# Nanobody mutations against a Pseudonocardia acyl dehydratase

The target is an acyl dehydratase from Pseudonocardia.

Target sequence: MSDHPLVGDPLGPVGHRPDAVELFQYSAVLWNSHRIHYDADYTRDVAGHPAVVVPGPLQGTYLEQLLTGWARPGRLVELRYRNRASAYVDEELLAHGRVLEVGTDGRTVRCEVWLATADGRTTTTGEGTVELGWT

Starting nanobody, numbered sequentially along the chain: QVQLVESGGGLVQAGGSLRLSCAASGFTLSGHIAAWYRQAPGKEREWVAAIDPDGDITRYADSVKGRFTISRDNAKNTVYLQMNSLKPEDTAVYYCNVLIILSGDEFYEYWGQGTQVTVSA

Modelled complex:
Amino acid sequence: MSDHPLVGDPLGPVGHRPDAVELFQYSAVLWNSHRIHYDADYTRDVAGHPAVVVPGPLQGTYLEQLLTGWARPGRLVELRYRNRASAYVDEELLAHGRVLEVGTDGRTVRCEVWLATADGRTTTTGEGTVELGWT
Amino acid sequence: QVQLVESGGGLVQAGGSLRLSCAASGFTLSGHIAAWYRQAPGKEREWVAAIDPDGDITRYADSVKGRFTISRDNAKNTVYLQMNSLKPEDTAVYYCNVLIILSGDEFYEYWGQGTQVTVSA
């Protein structure tokens, strides 16, 4: 991480490969909101497709890790993201970003971020704001 | 101005307890998922606990089950983490997180500044 981030500076790429165990653990926190993500047997038997979809918030977690890893020491302030395409278990996902804006304090940095498969299919796009801290 | 502010961290001896608070301002916690994460020096940020919008459903990482309790008070716009039987490996900065589902495919997250918890042997 640079002490003086500049607009256009890249973040990542950082690779992730979600597996069934990680997906199951994460889906538990979404129990009340999106039951189809936690019940792979239900999805397979009733919805008719064996592919297990990676939940949007799990894809968000990969963008969080990109930002917090880049801003260390520092913190993630906020993150907004939108799913653009499905991502599936055992697919390699690469988190990328680019600095969009550096605040007048030189510490508040707004970044665009996205996830893409290794072959370039974008699954999630977003924007995050970090505050850089002590080095 | 949206903020999440954690408090209640500190230094405690092993076996002790702490209660963390996460106060939200600039938006209403009601209707949204809340969670606690932690990050120890040199380690990745890890999930600790989560609570559904109404407080009916809670989930915990295996490393804290039976020792930590997440709760919420929507009238006070606050999320809590009661940490009992603390161990040195619980030492970390603890972060509050709120996940807002804007639509079926659009999400917004707010994060607090963190509060340090240090557990001495």
């Amino acid at each position: 991480m640079s002490d003086h981030p500049l607009v256009g500076d890249p973040l990542g790429p950082v690779g992730h490969r979600p597996d069934a165990v990680e997906l199951f653990q994460y889906s538990a926190v979404l129990w009340n909101s999106h039951r189809i993500h936690y019940d792979a047997d239900y999805t397979r038997d009733v919805a008719g497709h064996p592919a297990v979809v990676v939940p949007g918030p799990l894809q968000g977690t990969y963008l969080e890790q990109l930002l917090t890893g880049w801003a260390r020491p520092g913190r993630l302030v906020e993150l907004r993201y939108r799913n653009r395409a499905s991502a599936y278990v055992d697919e390699e996902l690469l988190a990328h970003g680019r600095v969009l804006e550096v605040g007048t304090d030189g510490r508040t940095v707004r970044c665009e971020v996205w996830l893409a498969t290794a072959d370039g299919r974008t699954t999630t796009t977003g924007e995050g704001t970090v505050e850089l801290g002590w080095t | 101005q949206v903020q999440l502010v954690e408090s209640g961290g500190g230094l405690v001896q092993a076996g002790g307890s702490l209660r963390l608070s996460c106060a939200a301002s600039g938006f209403t916690l009601s209707g949204h998922i809340a969670a606690w994460y932690r990050q120890a020096p040199g380690k990745e940020r890890e999930w600790v606990a989560a609570i559904d919008p109404d407080g009916d459903i809670t989930r915990y990482a295996d490393s804290v089950k039976g020792r930590f309790t997440i709760s919420r008070d929507n009238a006070k716009n606050t999320v809590y983490l009661q940490m009992n039987s603390l161990k040195p490996e619980d030492t970390a900065v603890y972060y509050c997180n709120v996940l807002i589902i804007l639509s079926g495919d659009e999400f917004y997250e707010y994060w607090g500044q963190g509060t340090q918890v240090t557990v001495s042997a």

All structures and outcomes here are computed predictions, assessed where the two proteins meet, and none is a measurement.

## CDR2 and the loop flanks

Trial 1 makes D52H in CDR2, and the binder is predicted to grip the target about as tightly as the starting design does. D52 forms a hydrogen bond with target N32, whereas H52 forms one with the backbone of target V29. One polar contact replaces another, which may explain the even result. The starting design remains the best so far.

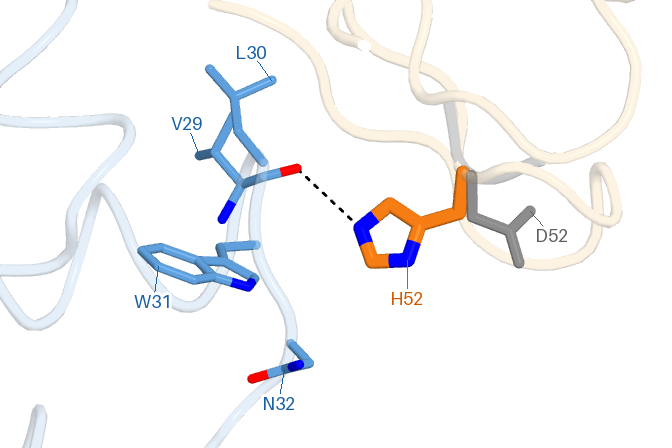
D52H near target V29, L30, W31 and N32, with the old side chain in gray, the new one in orange and the target's residues in blue. Throughout, dashed lines are the polar contacts of just the one model drawn; some don't hold up in repeat predictions, and the text doesn't count them.

Trial 2 combines L29I in CDR1 with G104P in CDR3, and this binder should, by prediction, bind more avidly than the best design so far. Neither position holds a steady contact with the target before or after, so the contacts do not explain the gain. Proline restricts the backbone far more than glycine and might steady CDR3 just ahead of the residues that meet the target, but the effect cannot be assigned to either mutation alone. Both are carried forward.

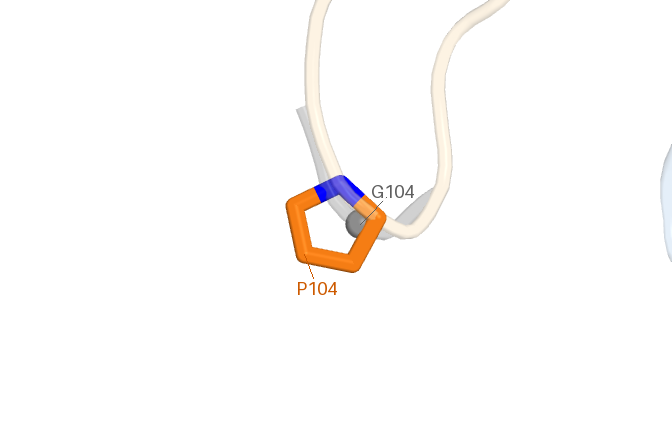
G104P, with no target residue close enough to be drawn.

## CDR3 along the target strand

Trial 3 pairs F107T with Y110M, both in CDR3, and the calculation places it below the best design so far. F107 rests against target G56 and P57, in a helix, and against Y81, in a strand, while its backbone hydrogen bonds to that of Y81. T107 keeps the Y81 contacts but no longer reaches the helix. M110, like Y110, only grazes target V77 and E78.

The binder also shifts: its E106 gains contact with target R80, but its L99 leaves P57 and its E109 loses a hydrogen bond to Y81. Losing the ring at 107 is a likely cause, though the pair does not isolate it. Neither mutation is kept.

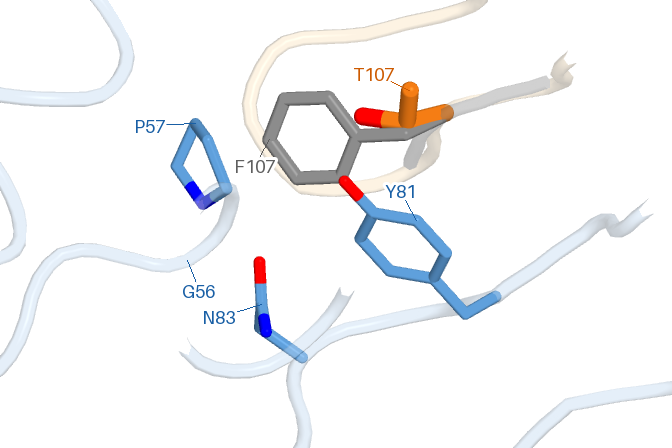
F107T beside target G56, P57, Y81 and N83.

## CDR2 near target V29

Trial 4 introduces A50G and P53A in CDR2, and the modelled interface is plausibly as stable as before. The methyl group of A50 touches target V29, and glycine gives up that contact. Position 53 has no lasting contact as either proline or alanine. The small patch at 50 seems to contribute little, unless the two changes offset each other. The best design so far is unchanged.

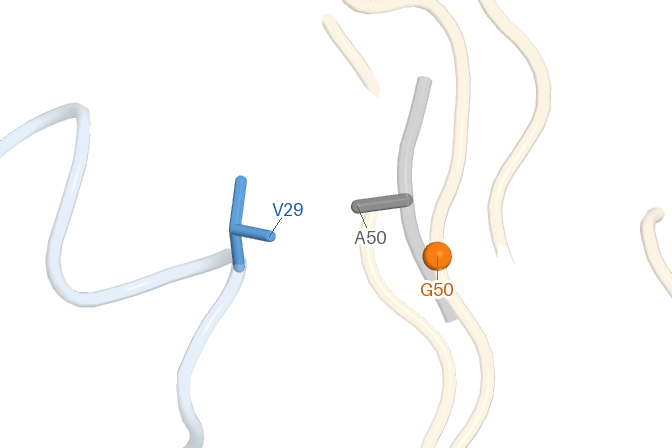
A50G beside target V29.

## CDR3 near target P57 and Y81

Trial 5 makes F107N alone, and the resulting sequence is predicted to bind far more loosely than the best design so far. The model finds no reliable placement for the binder, so there are no new contacts to read. Asparagine is small and polar, and presumably cannot replace the broad nonpolar face that phenylalanine offers to target G56, P57 and Y81. F107 stays.

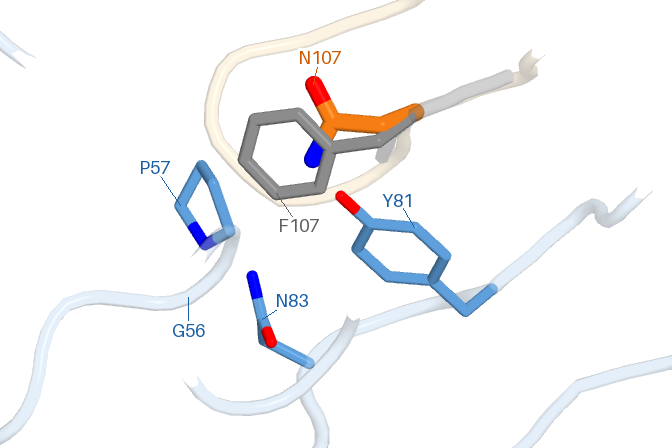
F107N with target G56, P57, Y81 and N83.

Trial 6 combines D105N and F107L in CDR3, and the binder is expected to grip far more loosely than the best design so far. Again, no dependable bound arrangement emerges. D105 normally forms a salt bridge with target R82 and a backbone hydrogen bond with N83, and asparagine removes the charge that the bridge needs. Leucine keeps position 107 hydrophobic but lacks the flat ring. Either change or both could be responsible, and both are dropped.

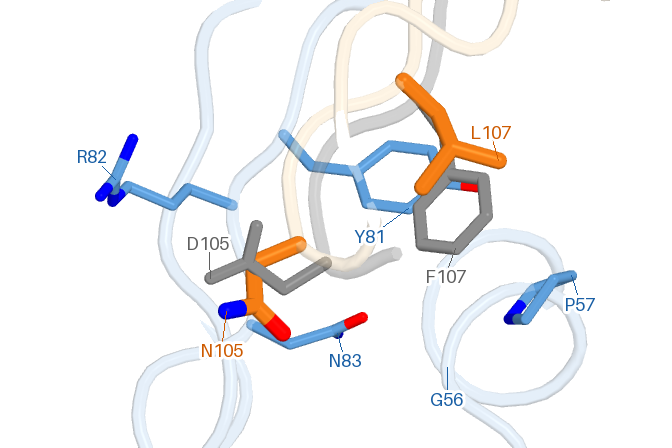
F107L and D105N with target G56, P57, Y81, R82 and N83.

## CDR1 near target L30

Trial 7 makes I33T in CDR1, and in the model this binder should bind less avidly than the best design so far. I33 lies against target L30, a pairing of two hydrophobic side chains. The smaller, more polar threonine meets target H34 instead, and the binder moves. Its R59 gains contact with target N32, but its E109 loses the hydrogen bond to Y81 and its W111 parts from E64. This suggests that the isoleucine helps seat the binder so that contacts elsewhere can form. I33 is retained.

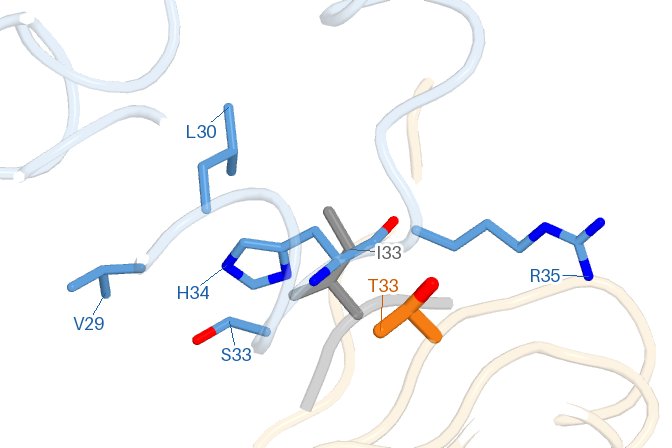
I33T among target V29, L30, S33, H34 and R35.

## CDR3 from base to tip

Trial 8 makes Y110F, which computes as level with the best design so far. Y110 only brushes target V77 and E78, while F110 settles against E78. Binder L102 also picks up target R80, and binder Y108 picks up L79. These additions bring no clear benefit, and the tyrosine hydroxyl appears dispensable. The mutation is not adopted.

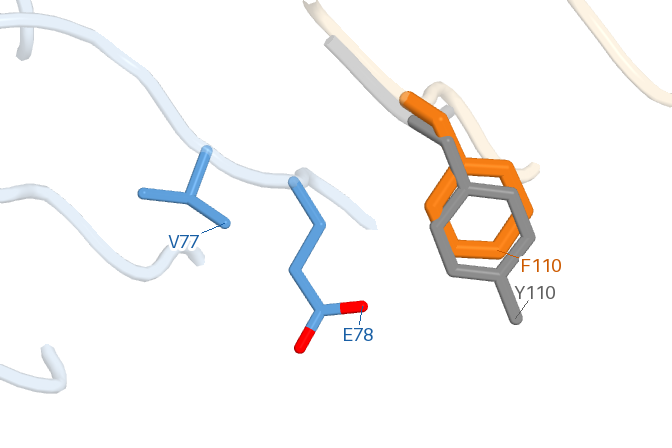
Y110F next to target V77 and E78.

Trial 9 makes L99I near the start of CDR3, and the predicted interface is plausibly less stable. L99 touches target P57, one of the residues that F107 also meets. I99 has no steady target contact, and binder Y108 loses its packing against target E78. Leucine and isoleucine are the same size, but isoleucine branches closer to the backbone, so the loss probably reflects shape. L99 stays.

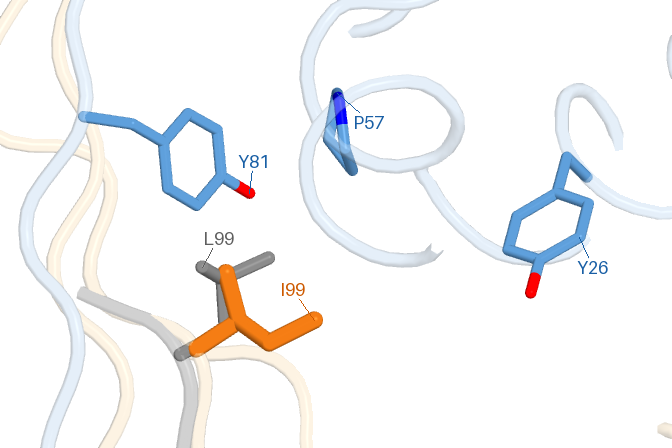
L99I near target Y26, P57 and Y81.

Trial 10 makes F107K, and this sequence is computed to bind far more loosely than the best design so far. The contacts of F107 with target G56, P57 and Y81 give way to a model with no trustworthy docking. Lysine is long, but it is also narrow, flexible and charged, which seems a poor match for a site that accommodates an aromatic ring. It is discarded.

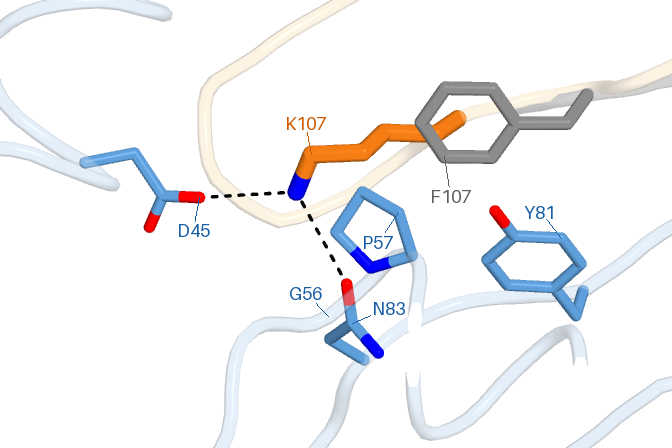
F107K with target D45, G56, P57, Y81 and N83.

Trial 11 makes E106G in CDR3, and the binder is predicted to grip more loosely than the best design so far. E106 forms salt bridges with target R80 and R82 and also lies along R82. Glycine makes only glancing contact with Y81 and R82. Alternate side chains of a strand point the same way, so these two arginines present a positive patch that one glutamate can span. Losing that pairing is the likely cost, perhaps along with a floppier backbone. E106 is kept.

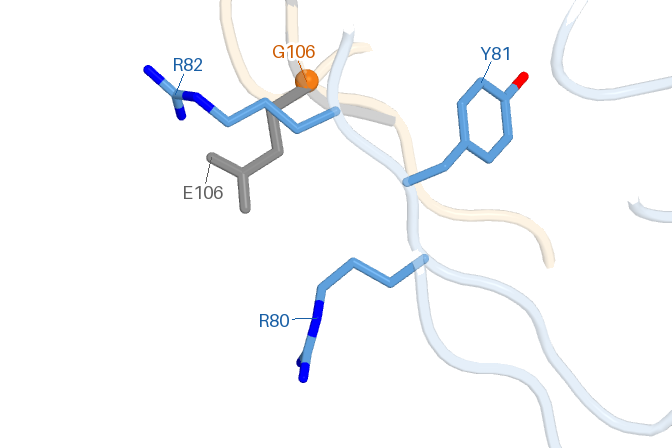
E106G facing target R80, Y81 and R82.

Trial 12 makes F107I, and by prediction this binder should bind far less avidly than the best design so far. Where phenylalanine bridges target G56, P57 and Y81, the isoleucine variant yields no convincing complex. Because this is a single hydrophobic substitution, it suggests that nonpolar character is not enough and that the size and flatness of the ring matter. F107 again stays.

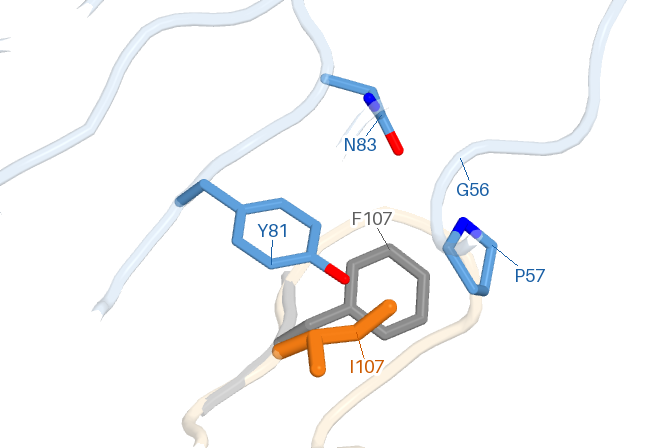
F107I with target G56, P57, Y81 and N83.

## CDR2 near target N32

Trial 13 makes I57V in CDR2, and the calculation puts it on a par with the best design so far. I57 touches target N32, while the shorter valine touches the helical residues A28 and V29. Trading one modest contact for another seems to cost nothing, and the design keeps I57.

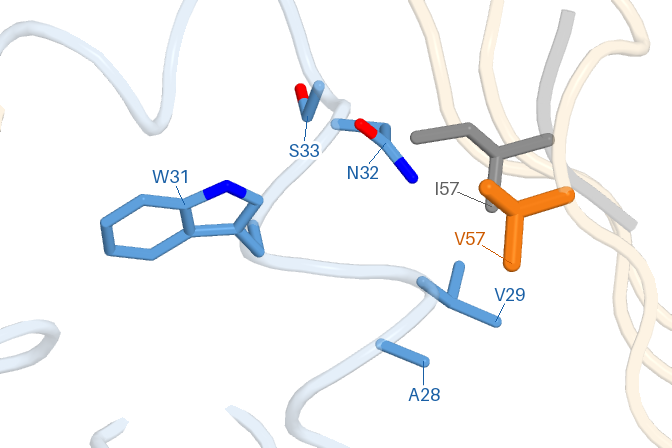
I57V near target A28, V29, W31, N32 and S33.

## CDR3 across the strand face, and CDR2

Trial 14 makes Y108L in CDR3, and the modelled interface is plausibly more stable. Y108 lies across target E78 and R80 and hydrogen bonds to E78. Leucine keeps contact with both residues but gives up the hydrogen bond, so the contacts alone do not account for the improvement. A compact nonpolar side chain may fit better over the carbon stems of these charged residues, and an exposed hydrogen bond is often worth little because water competes for it. Y108L joins L29I and G104P in the best design so far.

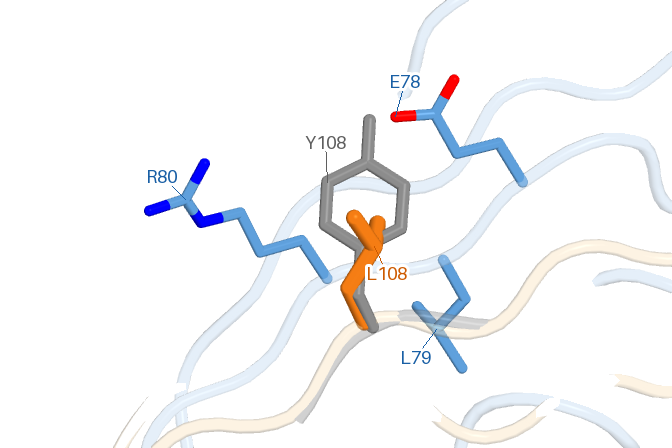
Y108L over target E78, L79 and R80.

Trial 15 combines I57T in CDR2 with F107Q in CDR3, and the sequence is predicted to bind more loosely than the best design so far. I57 has no steady contact in that design, while T57 reaches target W31. Q107 keeps the backbone hydrogen bond and side-chain contact with target Y81 but loses G56 and P57, as threonine does in trial 3. The binder shifts, and its R59 leaves target V29. The result fits the other losses at 107, although I57T may also contribute. Neither mutation is carried forward.

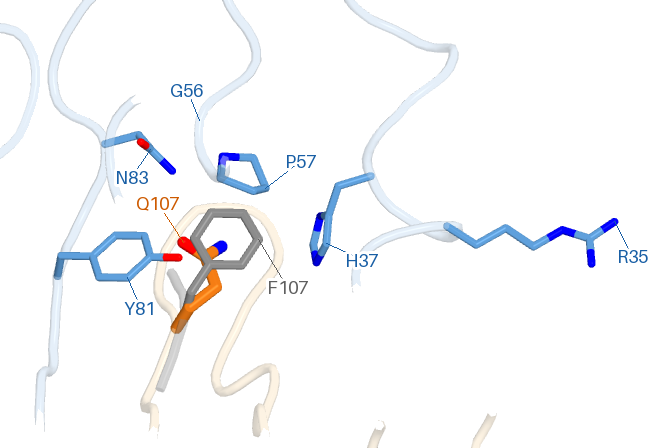
F107Q among target R35, H37, G56, P57, Y81 and N83.

## The complex

The best design overall comes from trial 14 and carries L29I, G104P and Y108L. Its predicted binding is far better than that of the starting design, and its modelled interface is of moderate confidence.

Final sequence: QVQLVESGGGLVQAGGSLRLSCAASGFTISGHIAAWYRQAPGKEREWVAAIDPDGDITRYADSVKGRFTISRDNAKNTVYLQMNSLKPEDTAVYYCNVLIILSPDEFLEYWGQGTQVTVSA

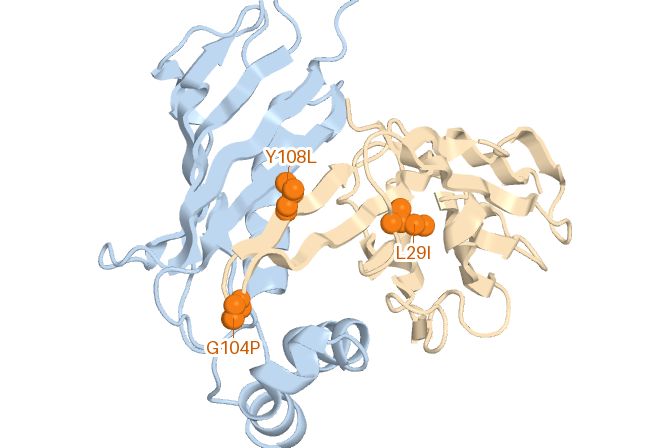
The whole final complex, with the target in pale blue, the binder in pale orange and the side chains that differ from the start as orange spheres.

## What this target wants

The predictions favor a binder that runs CDR3 and the adjoining framework along the target strand from R75 to N83. Backbone hydrogen bonds join binder D105, F107, E109 and W111 to target N83, Y81, L79 and V77, respectively. Binder W47 and R59 add a second patch around target A28 and V29.

Among the side chains, the clearest preference is for phenylalanine at binder 107, bridging target G56, P57 and Y81. Every variant that replaces it fares worse, whether the replacement is polar, charged or aliphatic, though other aromatics are untested. The models also favor glutamate at 106 for target R80 and R82, and leucine over tyrosine at 108. D105 supplies another salt bridge to R82, but it is never changed alone. Leucine at 99 and isoleucine at 33 each outperform the one alternative tried, and I29 with P104 is favored as a pair.

The CDR2 changes at 50, 52 and 53, valine at 57 and phenylalanine at 110 make little predicted difference. The changes that the predictions argue against are removing the ring at 107, stripping the acidic side chain from 106, and reshaping the hydrophobic residues at 33 and 99.